# Nanobody variants against a BLUF domain-containing protein

The target is a BLUF domain-containing protein: MFTFDTTSDPFLRMSLTGTVTEDDERSYLEALKQLSERQSPFGLISIIDIESGEVTHETRRAQNMWFKENRAHLAEVCFGLVRVRPKIDPEESDEAFIRAMPFPTRRVAREEDVLPILRDWLELYDNKRGQA

The starting nanobody, numbered sequentially along its chain: QVQLQESGGGLVQPGGSLRLSCAASGTTSGSKFVGWYRQAPGKERELVASIINNDRTRYAESVEGRFTISRDNVKNTLYLQMNSLKPEDTAMYYCRDVQTGSWGQGTQVTVSS

In silico complex, binder last:
């Protein structure tokens, strides 16, 4: 199941939970397109708690291409990404992913830890918008 | 865990200069989102200067033109050069790894005659 919730704008919420289907992957890529078209500031909440299925190599390739194509735009409008991973594998490293992002990125186990982080990053972003 | 240690604070006369240093250790090396914050007595902590995505520097309006943030990636050290200091710059100064949210312990800067 994929969901994209924009009701708490500028904090946008993506969720991939339970069983991952081809329709879920298609909906995810469509949500990325909406982000690349957005001109106003936003922060991202990414929730992943998959019980069955995986994101295909094709979808991961499309995501990676999307980040490369939109890097400059995201650096200007995205103030950060918090990844919620309730089942954090201690052997799994996300350092390469975090290093590649043009905005602050952090992984947490619990969704309730997200908003203080994003609000802190929004403050950094607001202080910086006119001063490059 | 990231550990941050500030140094270089002190007492200086108006118009003087100080250079703050922040040594980072632990698992953070080369964080792309770092900054200096300050907190004056009775005031909220405020952002003073930052480095965004390893290449963009930002400054609060009150310090622009007087303060310069820089980083030595070999030493993993963040700097704040403070010139033309004013009494209003008196505060506890903190470095921060913005990505992890880690704070240093702070170094006092006092600008007084």
């Amino acid at each position: 199941m994929f969901t994209f919730d924009t009701t708490s704008d500028p904090f946008l919420r993506m969720s991939l939970t339970g069983t991952v289907t081809e329709d879920d992957e298609r909906s995810y890529l469509e949500a990325l397109k909406q982000l690349s078209e957005r001109q106003s500031p936003f922060g991202l909440i990414s929730i992943i708690d998959i019980e069955s299925g995986e994101v295909t190599h094709e979808t991961r390739r499309a995501q990676n291409m999307w980040f490369k194509e939109n890097r400059a735009h995201l650096a200007e409008v995205c103030f950060g990404l918090v990844r919620v991973r309730p089942k954090i594998d201690p052997e799994e490293s996300d350092e390469a992913f975090i290093r590649a992002m043009p905005f602050p990125t952090r992984r947490v186990a619990r969704e309730e830890d997200v908003l203080p982080i994003l609000r802190d990053w929004l403050e950094l972003y607001d202080n910086k918008r006119g001063q490059a | 865990q990231v550990q941050l240690q500030e140094s270089g604070g002190g007492l200086v006369q108006p118009g003087g200069s100080l250079r703050l240093s922040c040594a980072a250790s632990g698992t953070t090396s080369g964080s792309k989102f770092v900054g200096w914050y300050r907190q004056a007595p009775g005031k909220e902590r405020e952002l003073v200067a930052s480095i965004i995505n390893n290449d963009r520097t930002r400054y609060a309006e009150s310090v622009e033109g007087r303060f310069t943030i820089s980083r030595d990636n070999v030493k993993n050290t963040l700097y704040l050069q403070m010139n033309s200091l004013k009494p209003e710059d008196t505060a506890m100064y903190y470095c921060r790894d913005v990505q992890t949210g880690s704070w240093g312990q702070g170094t006092q800067v006092t600008v007084s005659s």

All structures and binding outcomes here are computational estimates, and none has been measured.

## CDR contacts from target P102 to K128

Trial 1 makes F33W and S50N. Binder F33, in CDR1, rests on target P102, F103 and P104, while S50, in CDR2, grazes target L124 and K128. The variant is predicted to bind far less strongly than the start. No reliable pose emerges. The larger tryptophan may fit the target loop poorly, but neither edit is tested alone.

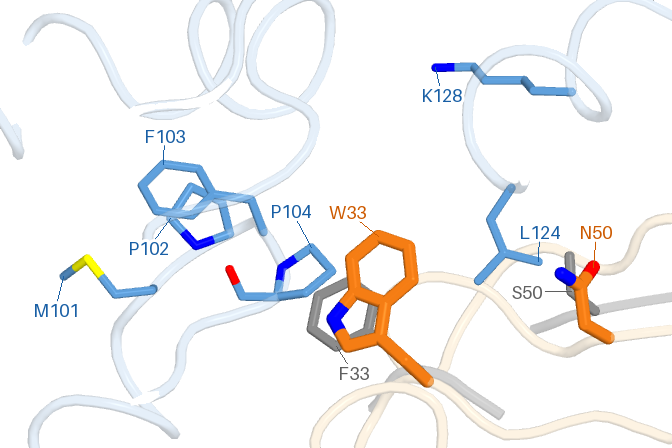
F33W and S50N near target P102, F103, P104 and L124, with old side chains gray, new ones orange and target residues blue. Each close-up shows one of several predicted models, with close polar atoms joined by dashes; the description keeps to bonds found in a majority of the models.

Trial 2 makes S50W and N53F in CDR2. Binder S50 skims target L124 and K128, and N53 lies against target P102. Predicted binding strength seems about level with the running best, so the start stays. W50 reaches target N127 and F53 touches target P102 and K128, while binder F33 loses P102. These changes may cancel out.

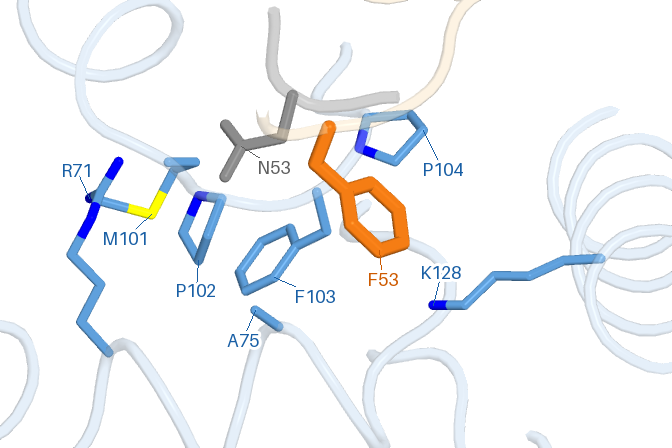
N53F with target P102, F103 and K128.

Trial 3 makes I52L, R58V and V98G. In CDR2, I52 brushes target K128 and R58 leans on it. In CDR3, V98 touches target L124 and hydrogen-bonds through its backbone to target W121. When these edits are introduced, the modelled complex is much tighter, and all three carry forward.

The pose shifts, placing L52 on target Y125 and V58 on target N127, while G98 keeps the backbone bond. Binder K32 gains target P104 and a hydrogen bond to the I98 backbone. Binder F33 trades target P102 and F103 for F79, and R56 loses its salt bridge to target E76. Removing a positive charge beside target K128 may help, though no single edit can take the credit.

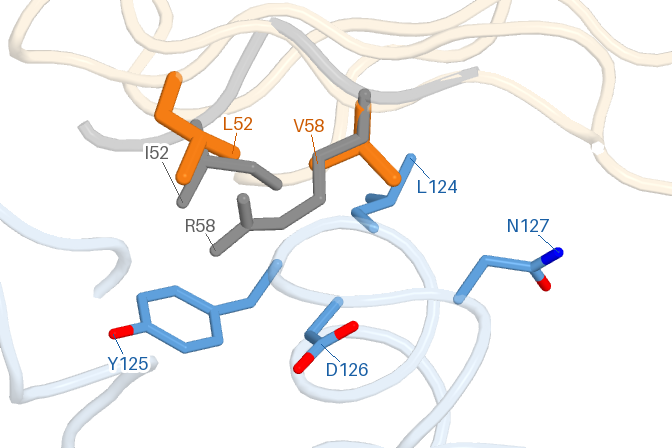
R58V and I52L near target Y125 and N127, with the old binder laid onto the new pose.

## The target backbone from I98 to T105

Trial 4 makes K32S and Q99L. Binder K32 hydrogen-bonds to the backbone of target I98, R99 and M101 and contacts I98, F103 and P104. Binder Q99 touches target I98 and bonds to the T105 backbone. What the pair produces is far weaker predicted binding, with no dependable pose. Serine lacks lysine's reach and leucine's side chain cannot hydrogen-bond, so either could loosen the hold on this backbone.

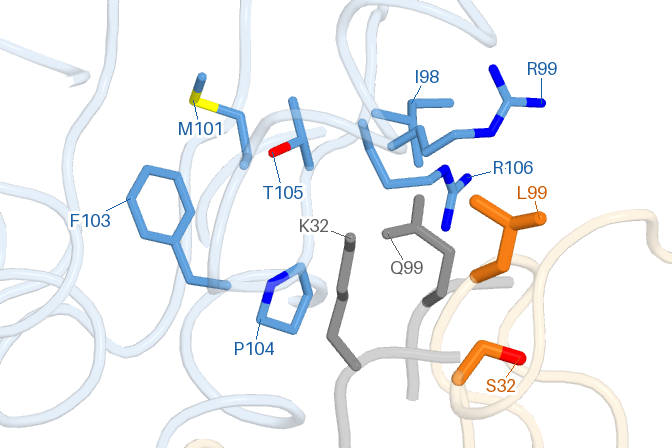
Q99L and K32S near target I98, M101 and T105, with the variant laid onto the earlier design's pose.

Trial 5 makes K32N, F33L and Q99E. Binder K32 and Q99 hold the same stretch of target backbone, and F33 sits among target F79, P104, L124 and Y125. This variant is computed to be a much weaker binder than the running best, and its placement is uncertain. Backbone carbonyls need hydrogen-bond donors, so asparagine may be too short and glutamate, which normally cannot donate, may be unsuitable.

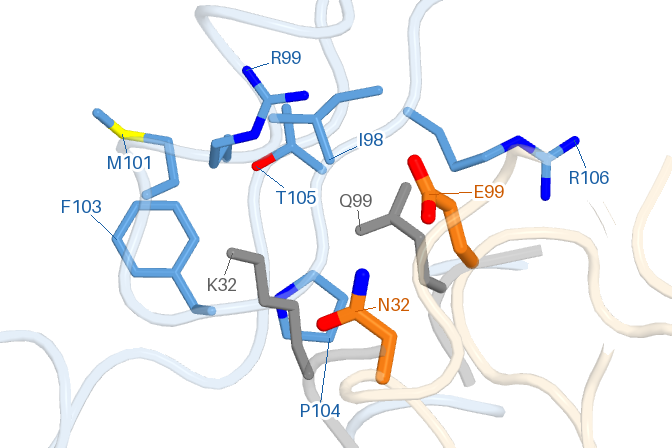
K32N and Q99E overlaid on the earlier design's pose, beside target R99, M101 and T105.

Trial 6 makes K32N, N54S and V58R. Binder K32 bonds to the target backbone around M101, N54 bonds to that of target A75, and V58 touches target N127. On this prediction, the edits would make binding weaker.

N32 only grazes target P104, S54 has no lasting contact, and R58 still meets target N127. Binder S31 picks up target P102 and the M101 backbone, R56 swaps its hydrogen bond to target Y125 for the E76 salt bridge, and framework L47 leaves target N127. The new contacts apparently fail to replace the hydrogen bonds lost with the shorter side chains.

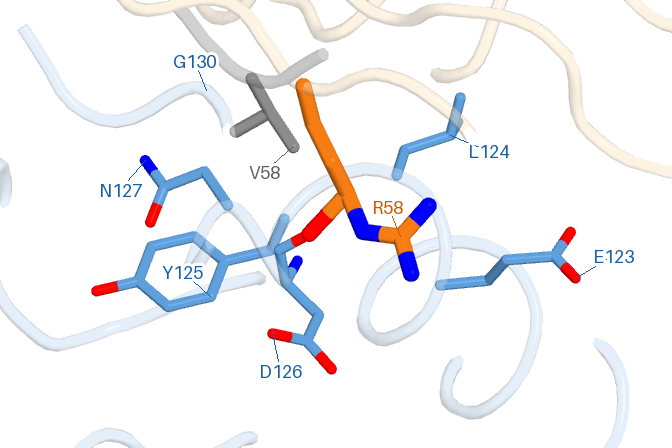
V58R with target Y125, D126 and N127.

## The target helix from D120 to Y125

Trial 7 makes R56L and R96K. Binder R56 lies on target Y125 and bonds to its backbone, while R96 forms a salt bridge with target D120. The variant is expected to bind far less strongly. It has no trustworthy pose. Leucine cannot supply arginine's hydrogen bond, and lysine, though still positive, may lack the reach and geometry that suit D120.

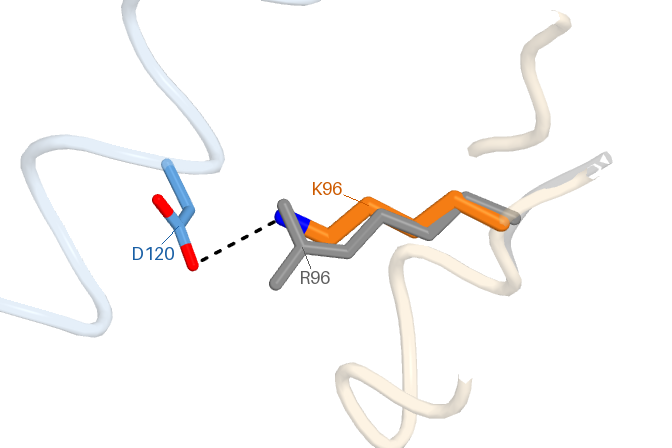
R96K with target D120.

Trial 8 makes S50M, V58F and G98L. Binder S50 now touches target L124 and bonds to its backbone, V58 meets target N127, and the G98 backbone bonds to target W121. Computed binding strength seems far lower than for the running best. No clear pose results. Three larger side chains may crowd the helix and its adjoining loop, and methionine also gives up the serine hydroxyl.

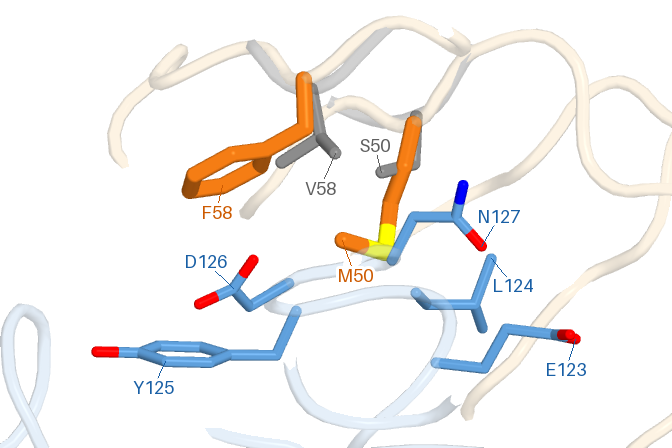
V58F and S50M near target L124 and N127, with the variant placed on the earlier design's pose.

Trial 9 makes V34Y, S50W and R56W. Binder V34 skims target L124, while S50 and R56 bond to the backbone of target L124 and Y125, respectively. When these aromatics are introduced, the predicted complex is much weaker, and its geometry is unresolved. S50W is tolerated in trial 2, so the cost may come from the other edits or from the shifted pose, where S50 engages the helix more closely.

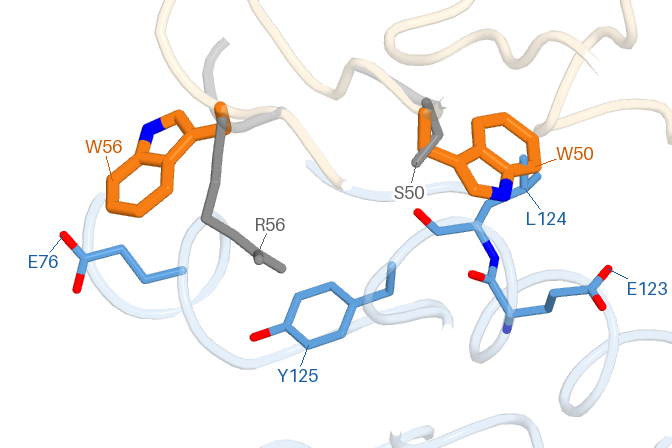
S50W and R56W superposed on the earlier design's pose, with target E76, L124 and Y125.

Trial 10 makes F33A and R56F. Binder F33 contacts target F79, P104, L124 and Y125, and R56 bonds to the target Y125 backbone. What these edits produce is much weaker modelled binding, without a reliable pose. Alanine could leave a cavity in this setting, or the loss of arginine's hydrogen bond could dominate.

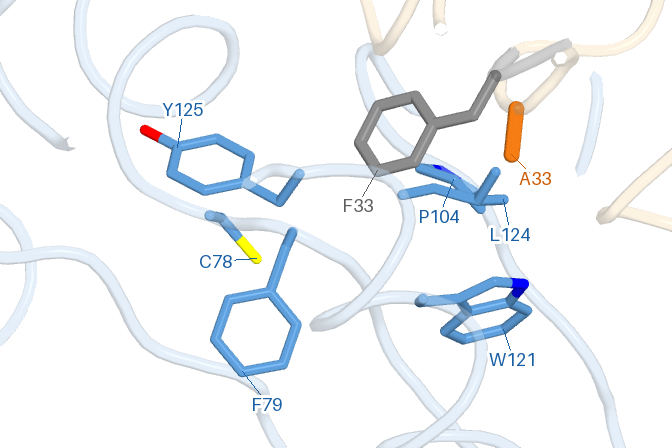
F33A with target F79, P104, L124 and Y125.

Trial 11 makes G35L and L52M. Binder G35 is in marginal contact with target L124, and L52 rests on target Y125. The variant is predicted to be a far weaker binder than the running best. There is no credible pose to explain this, although leucine in place of glycine could disturb the nanobody's own packing.

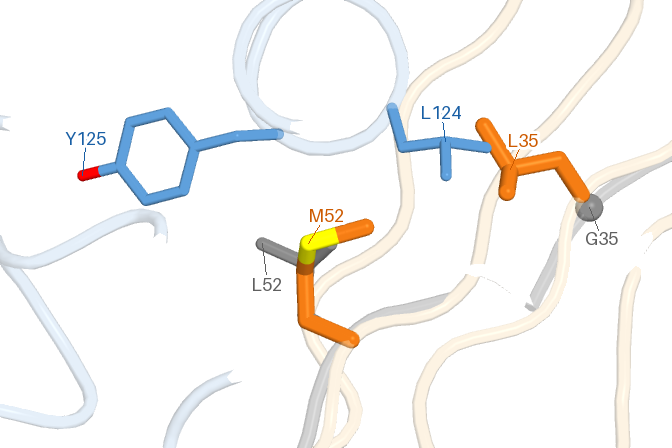
L52M and G35L laid onto the earlier design's pose, beside target L124 and Y125.

Trial 12 makes S50V and L52Y. Binder S50 bonds to the target L124 backbone, and L52 sits against target Y125. On this prediction, the pair would make binding much weaker. The new contacts cannot be assigned. Valine has no hydroxyl to offer the end of the helix, and tyrosine may be too large for its place.

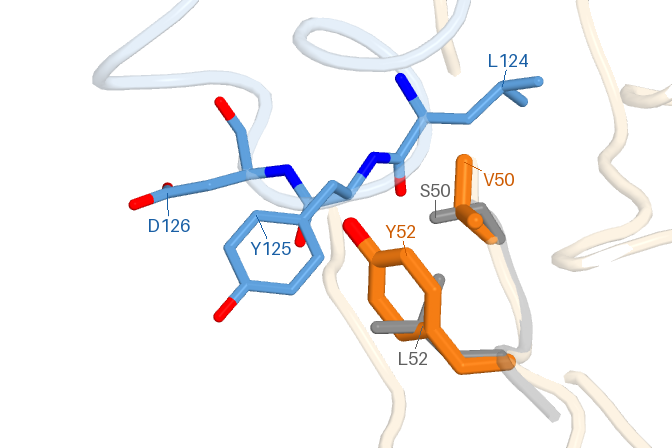
L52Y and S50V near target L124, Y125 and D126, overlaid on the earlier design's pose.

## CDR contacts around target A75, P104 and W121

Trial 13 makes N54F and V58L. Binder N54 bonds to the target A75 backbone, and V58 touches target N127. The variant is computed to bind much less strongly and has no settled pose. Replacing a polar amide with a bulky ring may be costly, though leucine at binder position 58 could also contribute.

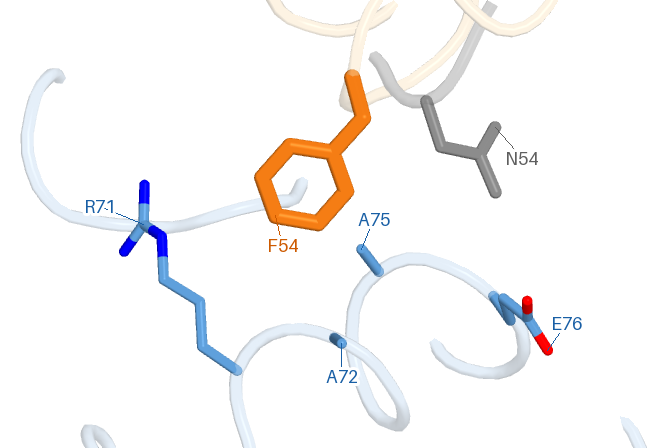
N54F with target R71, A72, A75 and E76.

Trial 14 makes S29W and F33H in CDR1. Binder S29 brushes target I98 and R99, and F33 lies among target F79, P104, L124 and Y125. Modelled binding strength seems far lower than for the running best, and the pose is uncertain. Histidine may be too polar for this hydrophobic patch, or tryptophan too large beside target I98.

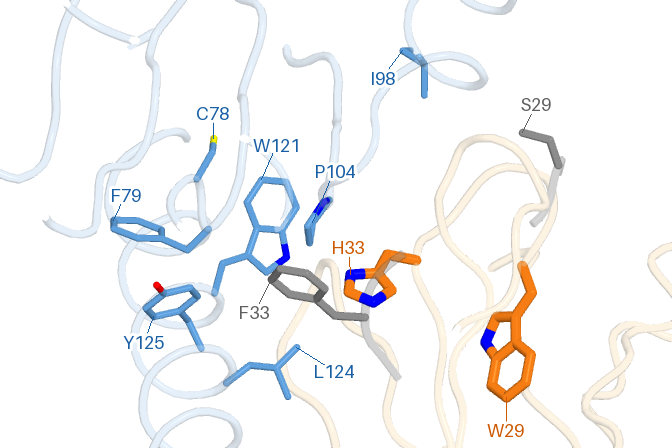
F33H and S29W with target F79, I98, P104 and Y125.

Trial 15 makes F33A and L52I. Binder F33 covers that same hydrophobic patch, while L52 touches only target Y125. When the pair is introduced, the predicted complex is tighter, and it becomes the running best.

A33 keeps only target P104, but I52 spreads across target P104, W121, L124 and Y125. Binder N53 gains target F103 and hydrogen bonds to the A75 and C78 backbone. Binder N54 and K32 lose their bonds to target A75 and I98, respectively, and binder Y37 leaves target E123. Isoleucine plausibly takes over space the ring vacates. Since trial 10 also contains F33A, its effect appears to depend on having I52, keeping R56, or both.

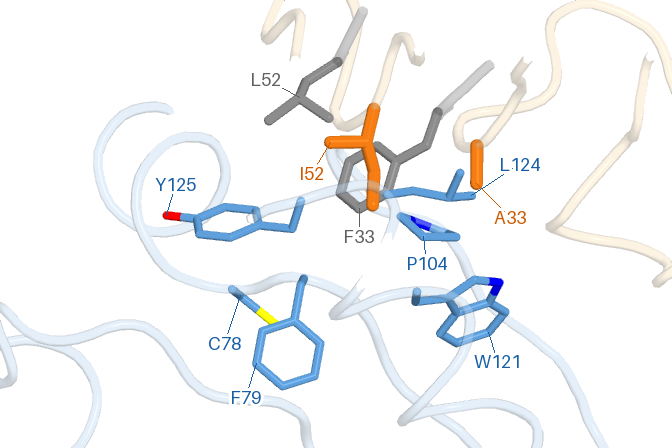
F33A and L52I with target P104, W121, L124 and Y125.

Trial 16 makes S31L and G98N. Binder S31 has no persistent target contact, and G98 bonds through its backbone to target W121. What the edits produce is tighter predicted binding, and both are kept.

N98 retains the backbone bond, adds a hydrogen bond to target D120 and rests on target L124. L31 makes no stable contact. Binder Q99 gains packing and a hydrogen bond at target T105, K32 moves a bond from target R99 to I98, and binder Y37 and L47 lose target L124. The contacts suggest that the small, polar asparagine suits this helix, but an indirect effect of L31 remains possible.

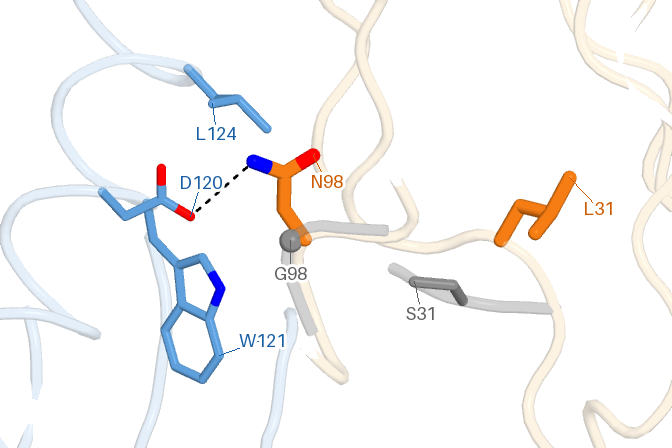
G98N and S31L with target D120, W121 and L124.

## The whole interface

The overall best is the trial 16 design, which differs from the start by S31L, F33A, R58V and V98N. It is predicted to bind far more strongly than the start, with a confidently modelled interface.

Its sequence is: QVQLQESGGGLVQPGGSLRLSCAASGTTSGLKAVGWYRQAPGKERELVASIINNDRTVYAESVEGRFTISRDNVKNTLYLQMNSLKPEDTAMYYCRDNQTGSWGQGTQVTVSS

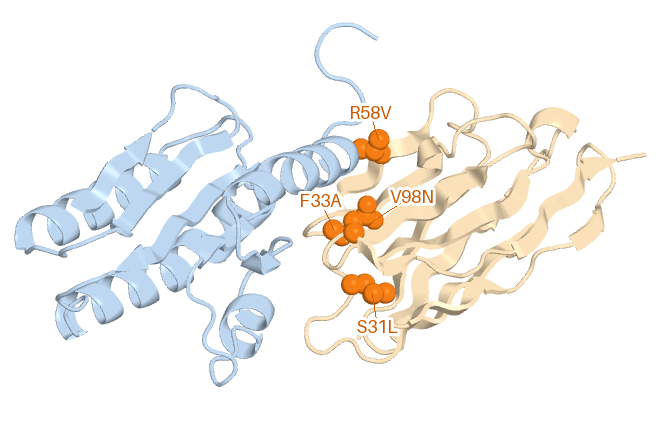
The whole final complex, with the target pale blue, the binder pale orange and side chains that differ from the start as orange spheres.

The predictions favor a hydrophobic center surrounded by hydrogen bonds to the target backbone, although preferences at single positions are inferred from combined edits. At the center, they favor a branched I52 beside a small A33, with the isoleucine covering target F79, P104, W121, L124 and Y125.

Around it, they favor hydrogen-bond donors of suitable length: binder K32 for target I98 and M101, N53 for target A75 and C78, Q99 for target T105, S50 for target L124 and R56 for target Y125. Binder R96 and N98 give target D120 a charged and a polar partner, and a compact V58 meets target N127.

They disfavor combinations that shorten binder K32, replace R56 or R96, remove the Q99 amide, or load several bulky side chains against the target's D120 to Y125 helix.